User: A binder that buries greasy and charged side chains together has to replace the water it strips from them. How does that problem look for a nanobody against an S-adenosyl-L-methionine-dependent methyltransferase from Pentapetalae?

The target is: MSCWSAENATKAYLNTLKMGQKAKEPAVAEFISALAAGNTAQLMVVACAGAADSTTLALVTAAHQTGGHVVCIVPSHEELSASKKVLGVNASQVQFMVGAAQEEQVLLSQADFVLIDCNLVSHGEIVKAIQSGGGGMQNGTVVVGYNALNCRGSWWSSGSKTQLLPPRKRAFGDKIWSKCY

The starting nanobody is: QVQLVESGGGSVQAGGSLRLSCAASGTTLSTYSVGWFRQAPGKEREGVAALEDDGDFPYYADSVKGRFTVSLDNAKNTVYLQMNSLKPEDTALYYCAAAKVIIFTPPYESLVKYWGQGTQVTVSA

Modelled complex:
């Protein structure tokens, strides 16, 4: 199984931001949507640190293009309720789970696209669970971390052959990373 | 151990109604997404109706939307499928399912944690 180069797409996006262009910066959410749709994602999982936000809406948009499914994992029933309020009518396009994404190994093993809020303490454990599961059904799993300043930890040093060091460029800070597994 | 036991299947003429029941033991259904799958002869098993664990968002396959209604009775720990305006193409073995998340299409039925034994629904023209 192979991924198209999500890593190259992410690097190009980040380098464009670094070049200081005057045009309005596209939101991370719009880029996430394009990346998921471009990967033809069929099962997309987002691990939220709190309530769902615009990154979940980005995956809903991608699902409209691919015919895929969005599963949103939130930490508690309080965040579930808040997420449904935030998403409004779009909440019906999302399946919700309450809990810890790293414990959902069957779900993660079938996912094509996994979006991780790096504000989650367990973000590294989620990546390890994906690596252990061997990726998605037909094409490896694209893993995207946002709020990326918090992703620089244990999973980068795990010893995986596919481990990619975060692309650290100082122009605008780190917003996002991606990797194919 | 967890058991899901379906009942209410049978034979009916087109346009008729049936109500399926699935009683659970060994777990509390309100902590799961619960729903119904069906398998017609020669076809893959597909999801038809489900509820999230809070009950706010029932989900239906397009082929049954408006005709089928899924509901959960927490006091009886039982999920129901009310099937109205039945058609011959609804003929299938119907299974109760419980999972953390239910996705109707193959291959994602593998996410289901507990299955019932199935109850036959036959709709004659």
């Amino acid at each position: 199984m192979s991924c198209w180069s999500a890593e190259n797409a992410t690097k190009a996006y980040l380098n464009t931001l670094k070049m200081g262009q005057k045009a309005k910066e596209p939101a991370v959410a719009e880029f996430i949507s394009a990346l998921a749709a471009g990967n033809t994602a069929q099962l997309m999982v987002v691990a939220c640190a709190g309530a769902a936000d615009s990154t979940t809406l980005a995956l809903v948009t991608a699902a409209h293009q691919t015919g895929g499914h969005v599963v949103c994992i939130v930490p508690s029933h309080e965040e579930l309720s808040a997420s449904k309020k935030v998403l409004g009518v779009n909440a019906s396009q999302v399946q919700f789970m309450v809990g810890a994404a790293q414990e959902e190994q069957v779900l993660l093993s079938q996912a094509d696209f996994v979006l991780i809020d790096c504000n989650l303490v367990s973000h590294g454990e989620i990546v390890k669970a994906i690596q252990s599961g061997g990726g998605g059904m037909q094409n490896g799993t694209v893993v995207v971390g946002y709020n990326a300043l918090n992703c620089r930890g244990s999973w980068w040093s795990s010893g995986s052959k596919t481990q990619l060091l975060p692309p650290r460029k100082r122009a605008f800070g780190d917003k996002i990373w991606s990797k194919c597994y | 151990q967890v058991q899901l036991v379906e009942s209410g299947g049978g034979s009916v003429q087109a346009g008729g109604s049936l109500r399926l029941s699935c009683a659970a033991s060994g777990t509390t259904l309100s902590t799961y997404s619960v729903g119904w799958f069906r398998q017609a002869p020669g076809k893959e098993r597909e999801g038809v109706a489900a509820l999230e664990d809070d009950g706010d968002f029932p989900y239906y396959a397009d082929s049954v939307k408006g005709r089928f209604t899924v509901s959960l009775d927490n006091a009886k720990n039982t999920v129901y499928l009310q099937m109205n305006s039945l058609k011959p193409e609804d003929t299938a073995l119907y299974y109760c399912a419980a999972a953390k998340v239910i996705i109707f299409t193959p291959p994602y039925e593998s996410l289901v944690k507990y299955w019932g034994q199935g109850t036959q629904v036959t709709v004659s023209a």

Model: The site spans helices, strands and loops, mixing hydrocarbon with charges and amides. The nanobody meets it with CDR2 and CDR3, numbered here sequentially along the chain. All structures and effects come from comparing computed models, and none is measured.

User: The first mutant pairs p.Phe57Leu in CDR2 with p.Leu111Val in CDR3. Phe57 rests on the target's Lys84, and Leu111 on its Val106 and Leu107. Predicted gain, loss or no change?

Model: A large loss. The model cannot place this mutant reliably. Both side chains shrink and may fall short of their partners.

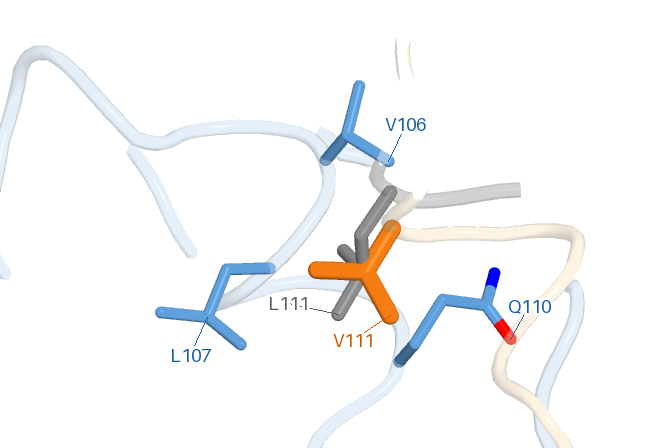
The p.Leu111Val substitution by target Val106, Leu107 and Gln110, with the old side chain gray, the new one orange and the target blue. Dashes in these pictures mark polar contacts in a single prediction; some don't hold up in repeat predictions, and the text doesn't count them.

User: Next come p.Tyr108Leu and p.Leu111Phe, both in CDR3. Tyr108 lies against the target's Leu43, His69 and Gln110. Give a predicted verdict: tighter, looser or the same?

Model: Much looser, with no dependable binding geometry. Both replacements are hydrophobic, so greasiness alone seems insufficient, though either could be responsible.

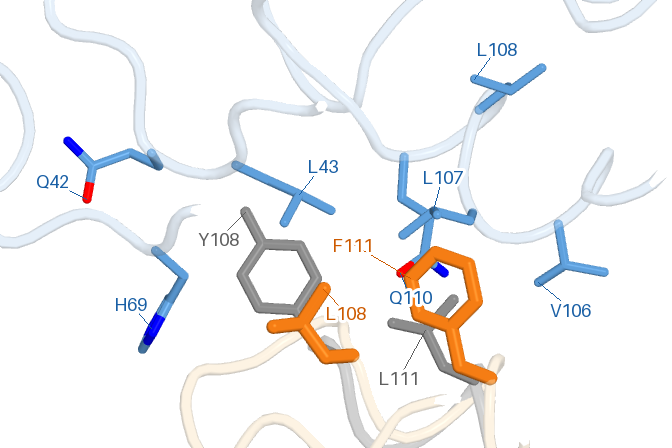
The p.Tyr108Leu and p.Leu111Phe substitutions, overlaid on the earlier pose near target Leu43, His69 and Leu107.

User: In CDR3, Pro107 touches the target's Met137. Are p.Pro107Asn and p.Tyr108Phe expected to make a weaker binder?

Model: Yes, far weaker, and its placement is uncertain. Losing proline may slacken the loop, while phenylalanine lacks tyrosine's hydrogen-bonding hydroxyl.

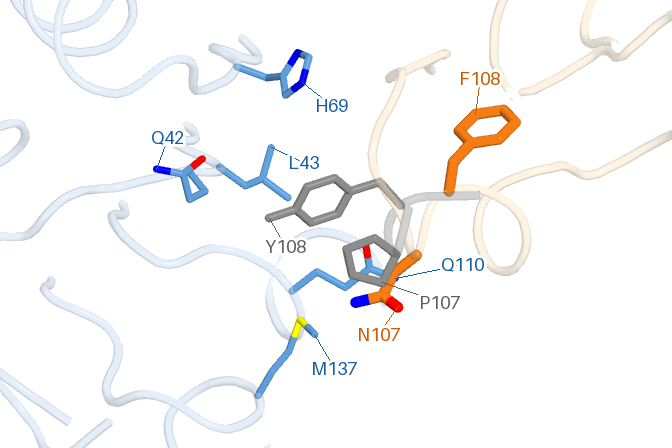
The p.Pro107Asn and p.Tyr108Phe substitutions near target Leu43, Gln110 and Met137.

User: What about p.Asp56Glu with p.Val101Glu? Asp56 in CDR2 has no stable partner, while Val101 in CDR3 sits on the target's Val71, Gln95 and Met97. Modelled gain, loss or no change?

Model: A large loss, with no convincing complex. Plausibly, a carboxylate gives up water on those largely nonpolar strands and gets little back.

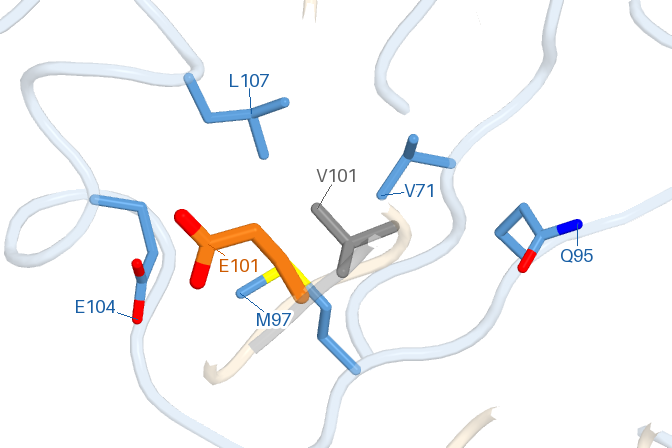
The p.Val101Glu substitution, overlaid on the earlier pose near target Val71, Gln95 and Met97.

User: Tyr59 in CDR2 grazes the target's Gln95, and Ile103 in CDR3 leans on its His69. What is the predicted verdict on p.Tyr59Val with p.Ile103Leu?

Model: Much looser, without a trustworthy docking position. Leucine moves isoleucine's branch and valine removes a ring, but these modest contacts do not explain so large a drop.

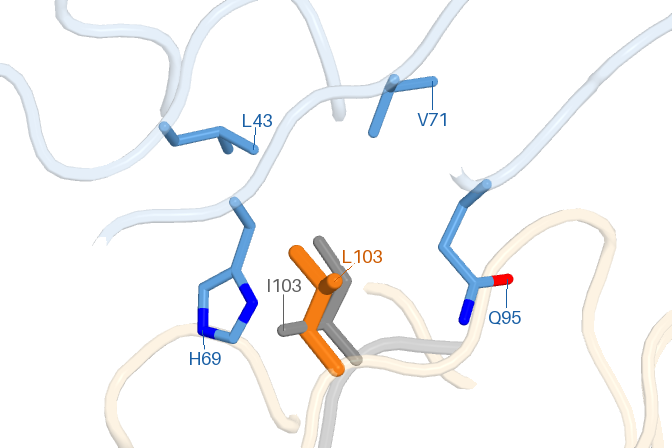
The p.Ile103Leu substitution near target Leu43, His69 and Val71.

User: Back to Phe57, on the target's Lys84, and Leu111, on its Val106 and Leu107. Do p.Phe57Ile and p.Leu111Phe weaken predicted binding?

Model: Yes, greatly, and no reliable arrangement emerges. A rigid ring may fit poorly where leucine sits, although the change at 57 could also be responsible.

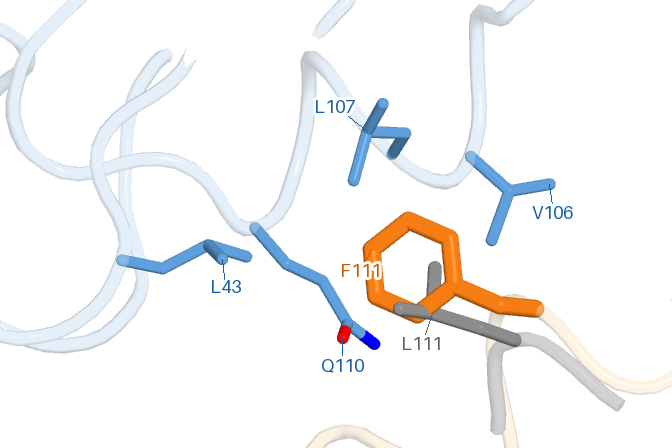
The p.Leu111Phe substitution, overlaid on the earlier pose near target Val106 and Leu107.

User: Now p.Val101Trp and p.Leu111Tyr put aromatics against the target's Val71 and Met97 patch and its Val106 and Leu107 patch. Computed gain, loss or no change?

Model: A large loss. The model finds no credible fit, perhaps because these patches lack room for big rings. The starting nanobody remains the best design so far.

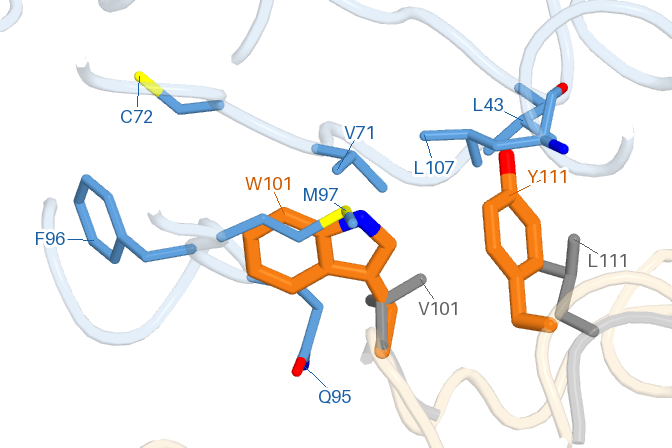
The p.Val101Trp and p.Leu111Tyr substitutions, overlaid on the earlier pose near target Val71, Met97 and Leu107.

User: In CDR2, Glu52 forms a salt bridge with the target's Lys84 and a hydrogen bond to its Phe96 backbone, while Phe57 rests on that lysine. With p.Glu52Thr and p.Phe57Arg, is predicted binding tighter, looser or the same?

Model: Much tighter, and both are carried forward. Thr52 settles against the target's Gln95. Arg57 lies on its Ser92 and hydrogen-bonds to the backbone of Ala91 and Val94. The binder's Ile102 gains a backbone hydrogen bond to target Gln95, while its Thr105 loses a bond to target His69. Arginine's long reach and several donors probably suit exposed carbonyls, though the two substitutions share the credit.

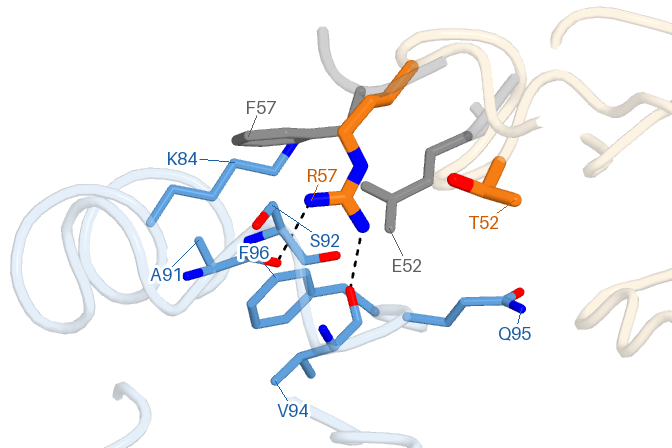
The p.Glu52Thr and p.Phe57Arg substitutions near target Lys84, Ala91, Ser92, Val94 and Gln95.

User: In that design, CDR2's Asp53 holds the salt bridge to the target's Lys84, and both touches and hydrogen-bonds to its Phe96. Are p.Asp53Gly and p.Arg57Thr expected to weaken binding?

Model: Yes, plainly. Neither new residue keeps a lasting contact. Glycine has no side chain and threonine is short, so CDR2 probably loses two attachments at once.

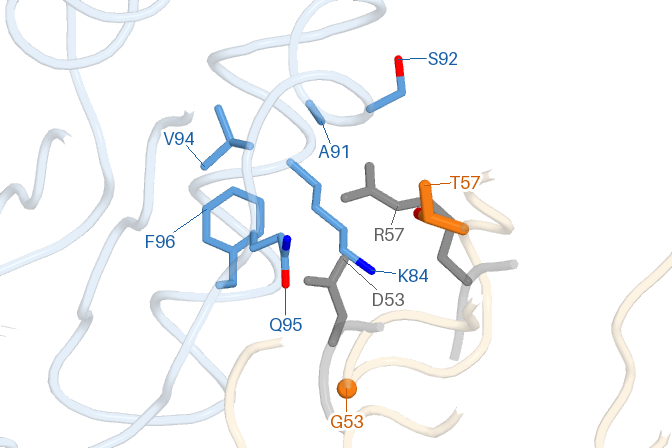
The p.Asp53Gly and p.Arg57Thr substitutions near target Lys84, Ser92 and Phe96.

User: Ile103 still meets the target's His69, and Pro107 its Met137. Predicted gain, loss or no change from p.Ile103Val with p.Pro107Met?

Model: A large loss, leaving the binding mode unresolved. Valine trims the contact surface and methionine frees the backbone, so packing or loop shape could be the cause.

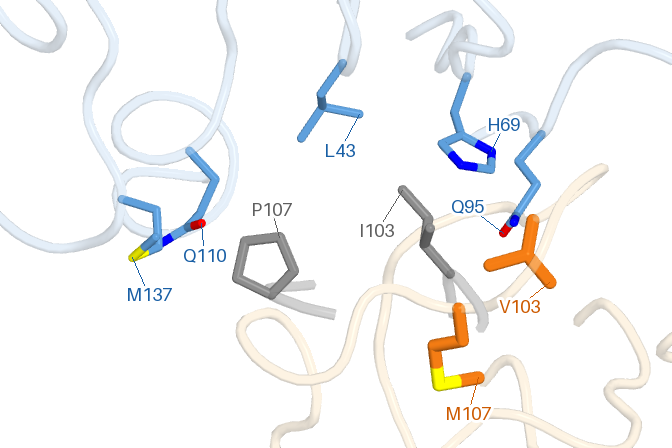
The p.Ile103Val and p.Pro107Met substitutions, overlaid on the earlier pose near target His69 and Met137.

User: Thr52 touches the target's Gln95, and Arg57 bonds to its Ala91 and Val94 backbone. Give a predicted verdict on p.Thr52Asn with p.Arg57Asn.

Model: Much looser. Asn52 only skims the target's Val94 and Gln95. Asn57 still touches Ser92 but loses the backbone bonds, presumably for lack of reach. A new contact between binder Ile103 and target Leu43 does not compensate.

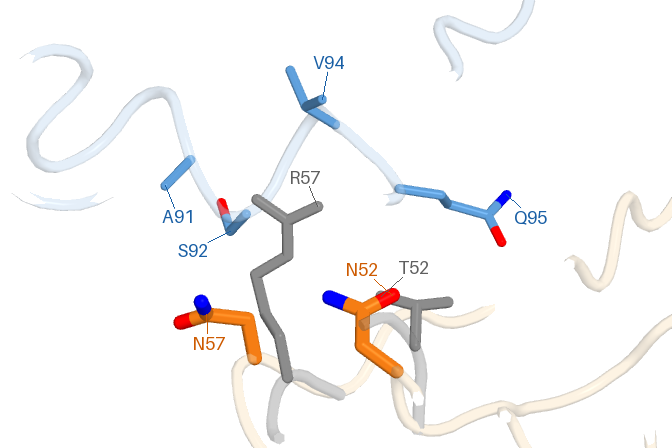
The p.Thr52Asn and p.Arg57Asn substitutions near target Ser92, Val94 and Gln95, with the old binder overlaid on the new pose.

User: Val101 here covers the target's Val71 and Met97. Does p.Val101Leu, together with p.Arg57Thr, make a weaker binder in the model?

Model: Yes, far weaker. Thr57 again finds no partner, and Leu101 touches the target's Val71 and Gln95 but leaves Met97. Valine's compact shape may fit these strands better, though losing the arginine confounds the comparison.

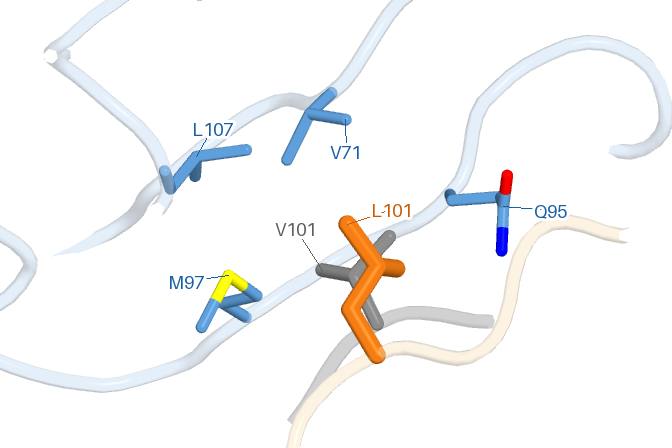
The p.Val101Leu substitution near target Val71, Gln95 and Met97.

User: Next are p.Asp53Trp and p.Thr105Pro. Asp53 engages the target's Lys84 and Phe96, while Thr105 in CDR3 just brushes its His69. Expected gain, loss or no change?

Model: A clear gain, making this the best design so far. Trp53 spreads over the target's His77, Leu80, Phe96 and Val98, keeping a hydrogen bond to the Phe96 backbone. The binder's Asp54 gains a backbone bond to target Lys84, while its Val101 slips off target Val71. Indole probably suits this spot by combining a broad nonpolar face with a donor. Pro105 still only brushes His69 but might help by stiffening the loop.

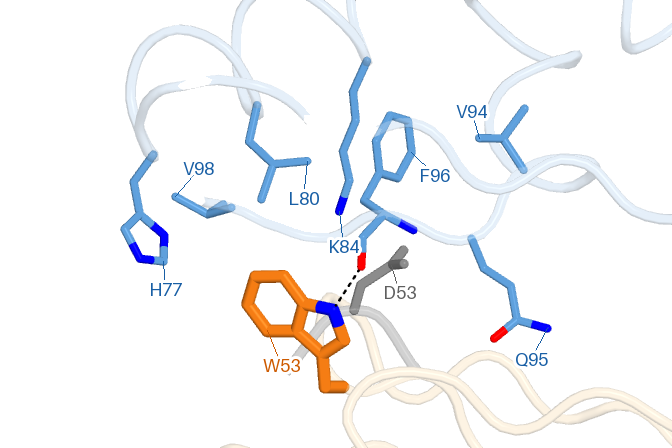
The p.Asp53Trp substitution near target His77, Leu80, Phe96 and Val98.

User: With Trp53 on that patch and Tyr108 on the target's Leu43 and Gln110, is predicted binding tighter, looser or the same after p.Trp53Tyr and p.Tyr108Phe?

Model: Much looser. Tyr53 makes only glancing contact with the target's His77, Phe96 and Val98, and the hydrogen bond goes. Phe108 meets its Gln42, Leu43 and Met137 but leaves Gln110. Binder Thr52 and Pro105 gain contacts with target Gln95 and His69, respectively. Tyrosine likely cannot match indole's coverage, although 108 may contribute too.

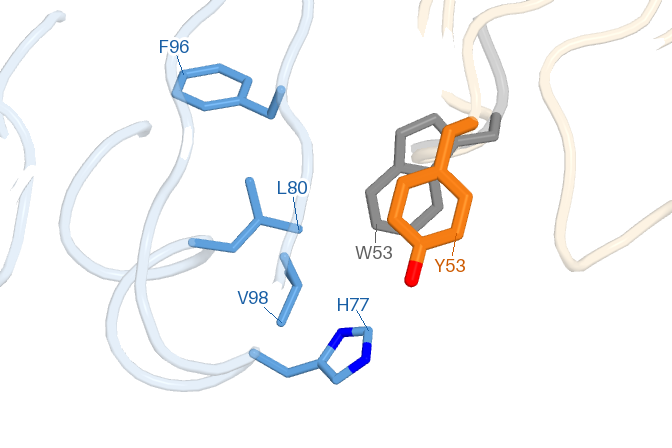
The p.Trp53Tyr substitution near target His77, Leu80, Phe96 and Val98.

User: Arg57 now touches and hydrogen-bonds to the target's Ser92, and the backbone of CDR3's Phe104 bonds to its His69. Are p.Arg57Thr and p.Phe104Leu predicted to weaken binding?

Model: Yes, severely, with no well-defined complex. Threonine probably forfeits the arginine's contacts. Leucine could keep a backbone bond, so any effect at 104 may be indirect.

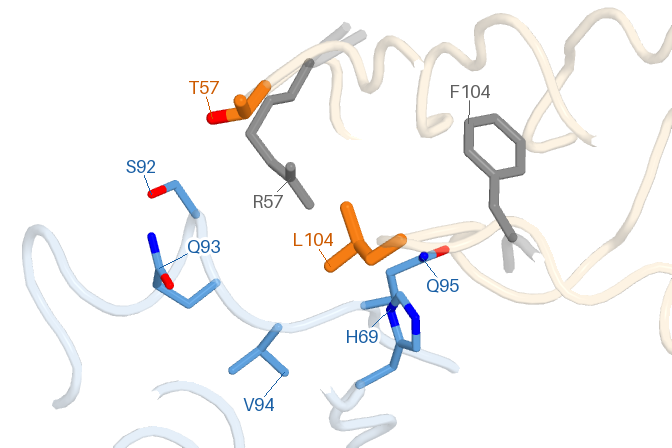
The p.Arg57Thr and p.Phe104Leu substitutions, overlaid on the earlier pose near target His69 and Ser92.

User: In CDR3, Glu109 has no steady partner and Ser110 hardly reaches the target's Val106 and Gln110. Modelled gain, loss or no change from p.Glu109Gln with p.Ser110Ala?

Model: A clear gain, and both are kept. The contacts are unchanged and do not explain it. Removing a charge and a hydroxyl might lower the cost of shedding water.

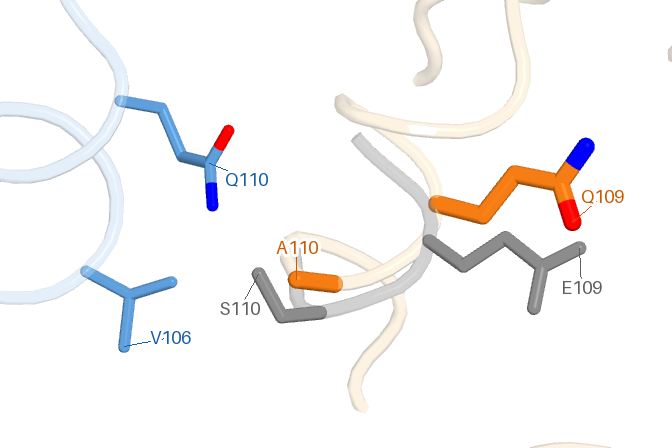
The p.Glu109Gln and p.Ser110Ala substitutions near target Val106 and Gln110.

User: Here Arg57 bonds to the backbone of the target's Ser92 and Val94, and Tyr108 lies on its Gln42, Leu43 and Gln110. What is the predicted verdict on p.Arg57Ser with p.Tyr108Leu?

Model: About the same, so neither is adopted. Ser57 has no stable contact, Leu108 keeps only the target's Leu43, and binder Tyr59 loses a hydrogen bond to target Gln95. The contacts do not explain this tolerance. Perhaps the rest of the interface now holds well enough, but neither Arg57 nor Tyr108 appears indispensable here.

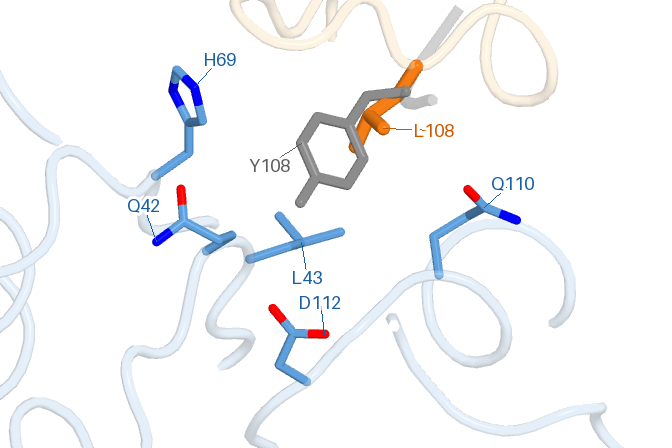
The p.Tyr108Leu substitution near target Gln42, Leu43 and Gln110.

User: Which design is best overall?

Model: The one carrying p.Glu52Thr, p.Asp53Trp, p.Phe57Arg, p.Thr105Pro, p.Glu109Gln and p.Ser110Ala. It is predicted to bind far better than the start, with a confidently modelled interface.

Its sequence is: QVQLVESGGGSVQAGGSLRLSCAASGTTLSTYSVGWFRQAPGKEREGVAALTWDGDRPYYADSVKGRFTVSLDNAKNTVYLQMNSLKPEDTALYYCAAAKVIIFPPPYQALVKYWGQGTQVTVSA

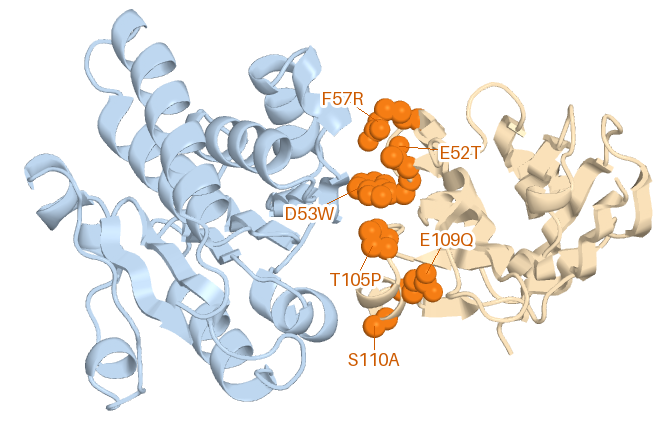
The whole final complex, with the target pale blue, the binder pale orange and side chains that differ from the start as orange spheres.

User: What does this target want from a binder?

Model: In CDR2, the predictions favor tryptophan at 53, covering the target's His77, Leu80, Phe96 and Val98 while bonding to the backbone. They also favor a long donor such as arginine at 57, reaching target Ser92 and Val94, although serine is tolerated in one pairing. Binder Asp54 pairs with target Lys84, and binder Tyr59 bonds to target Gln95.

In CDR3, they favor branched aliphatic side chains: Val101 on the target's Val71, Gln95 and Met97, Ile103 on its His69, and Leu111 on its Val106 and Leu107. Binder Lys100 pairs with target Glu104, and the Ile102 backbone bonds to target Gln95. Tyr108 covers target Leu43 and its polar neighbors, with leucine tolerated alongside Ser57.

Because every substitution comes paired, the cautions are inferences. The predictions disfavor negative charge or extra bulk at 101, rings or valine at 111, reshaping Ile103, replacing Pro107, glycine or tyrosine at 53, threonine or asparagine at 57, and phenylalanine at 108.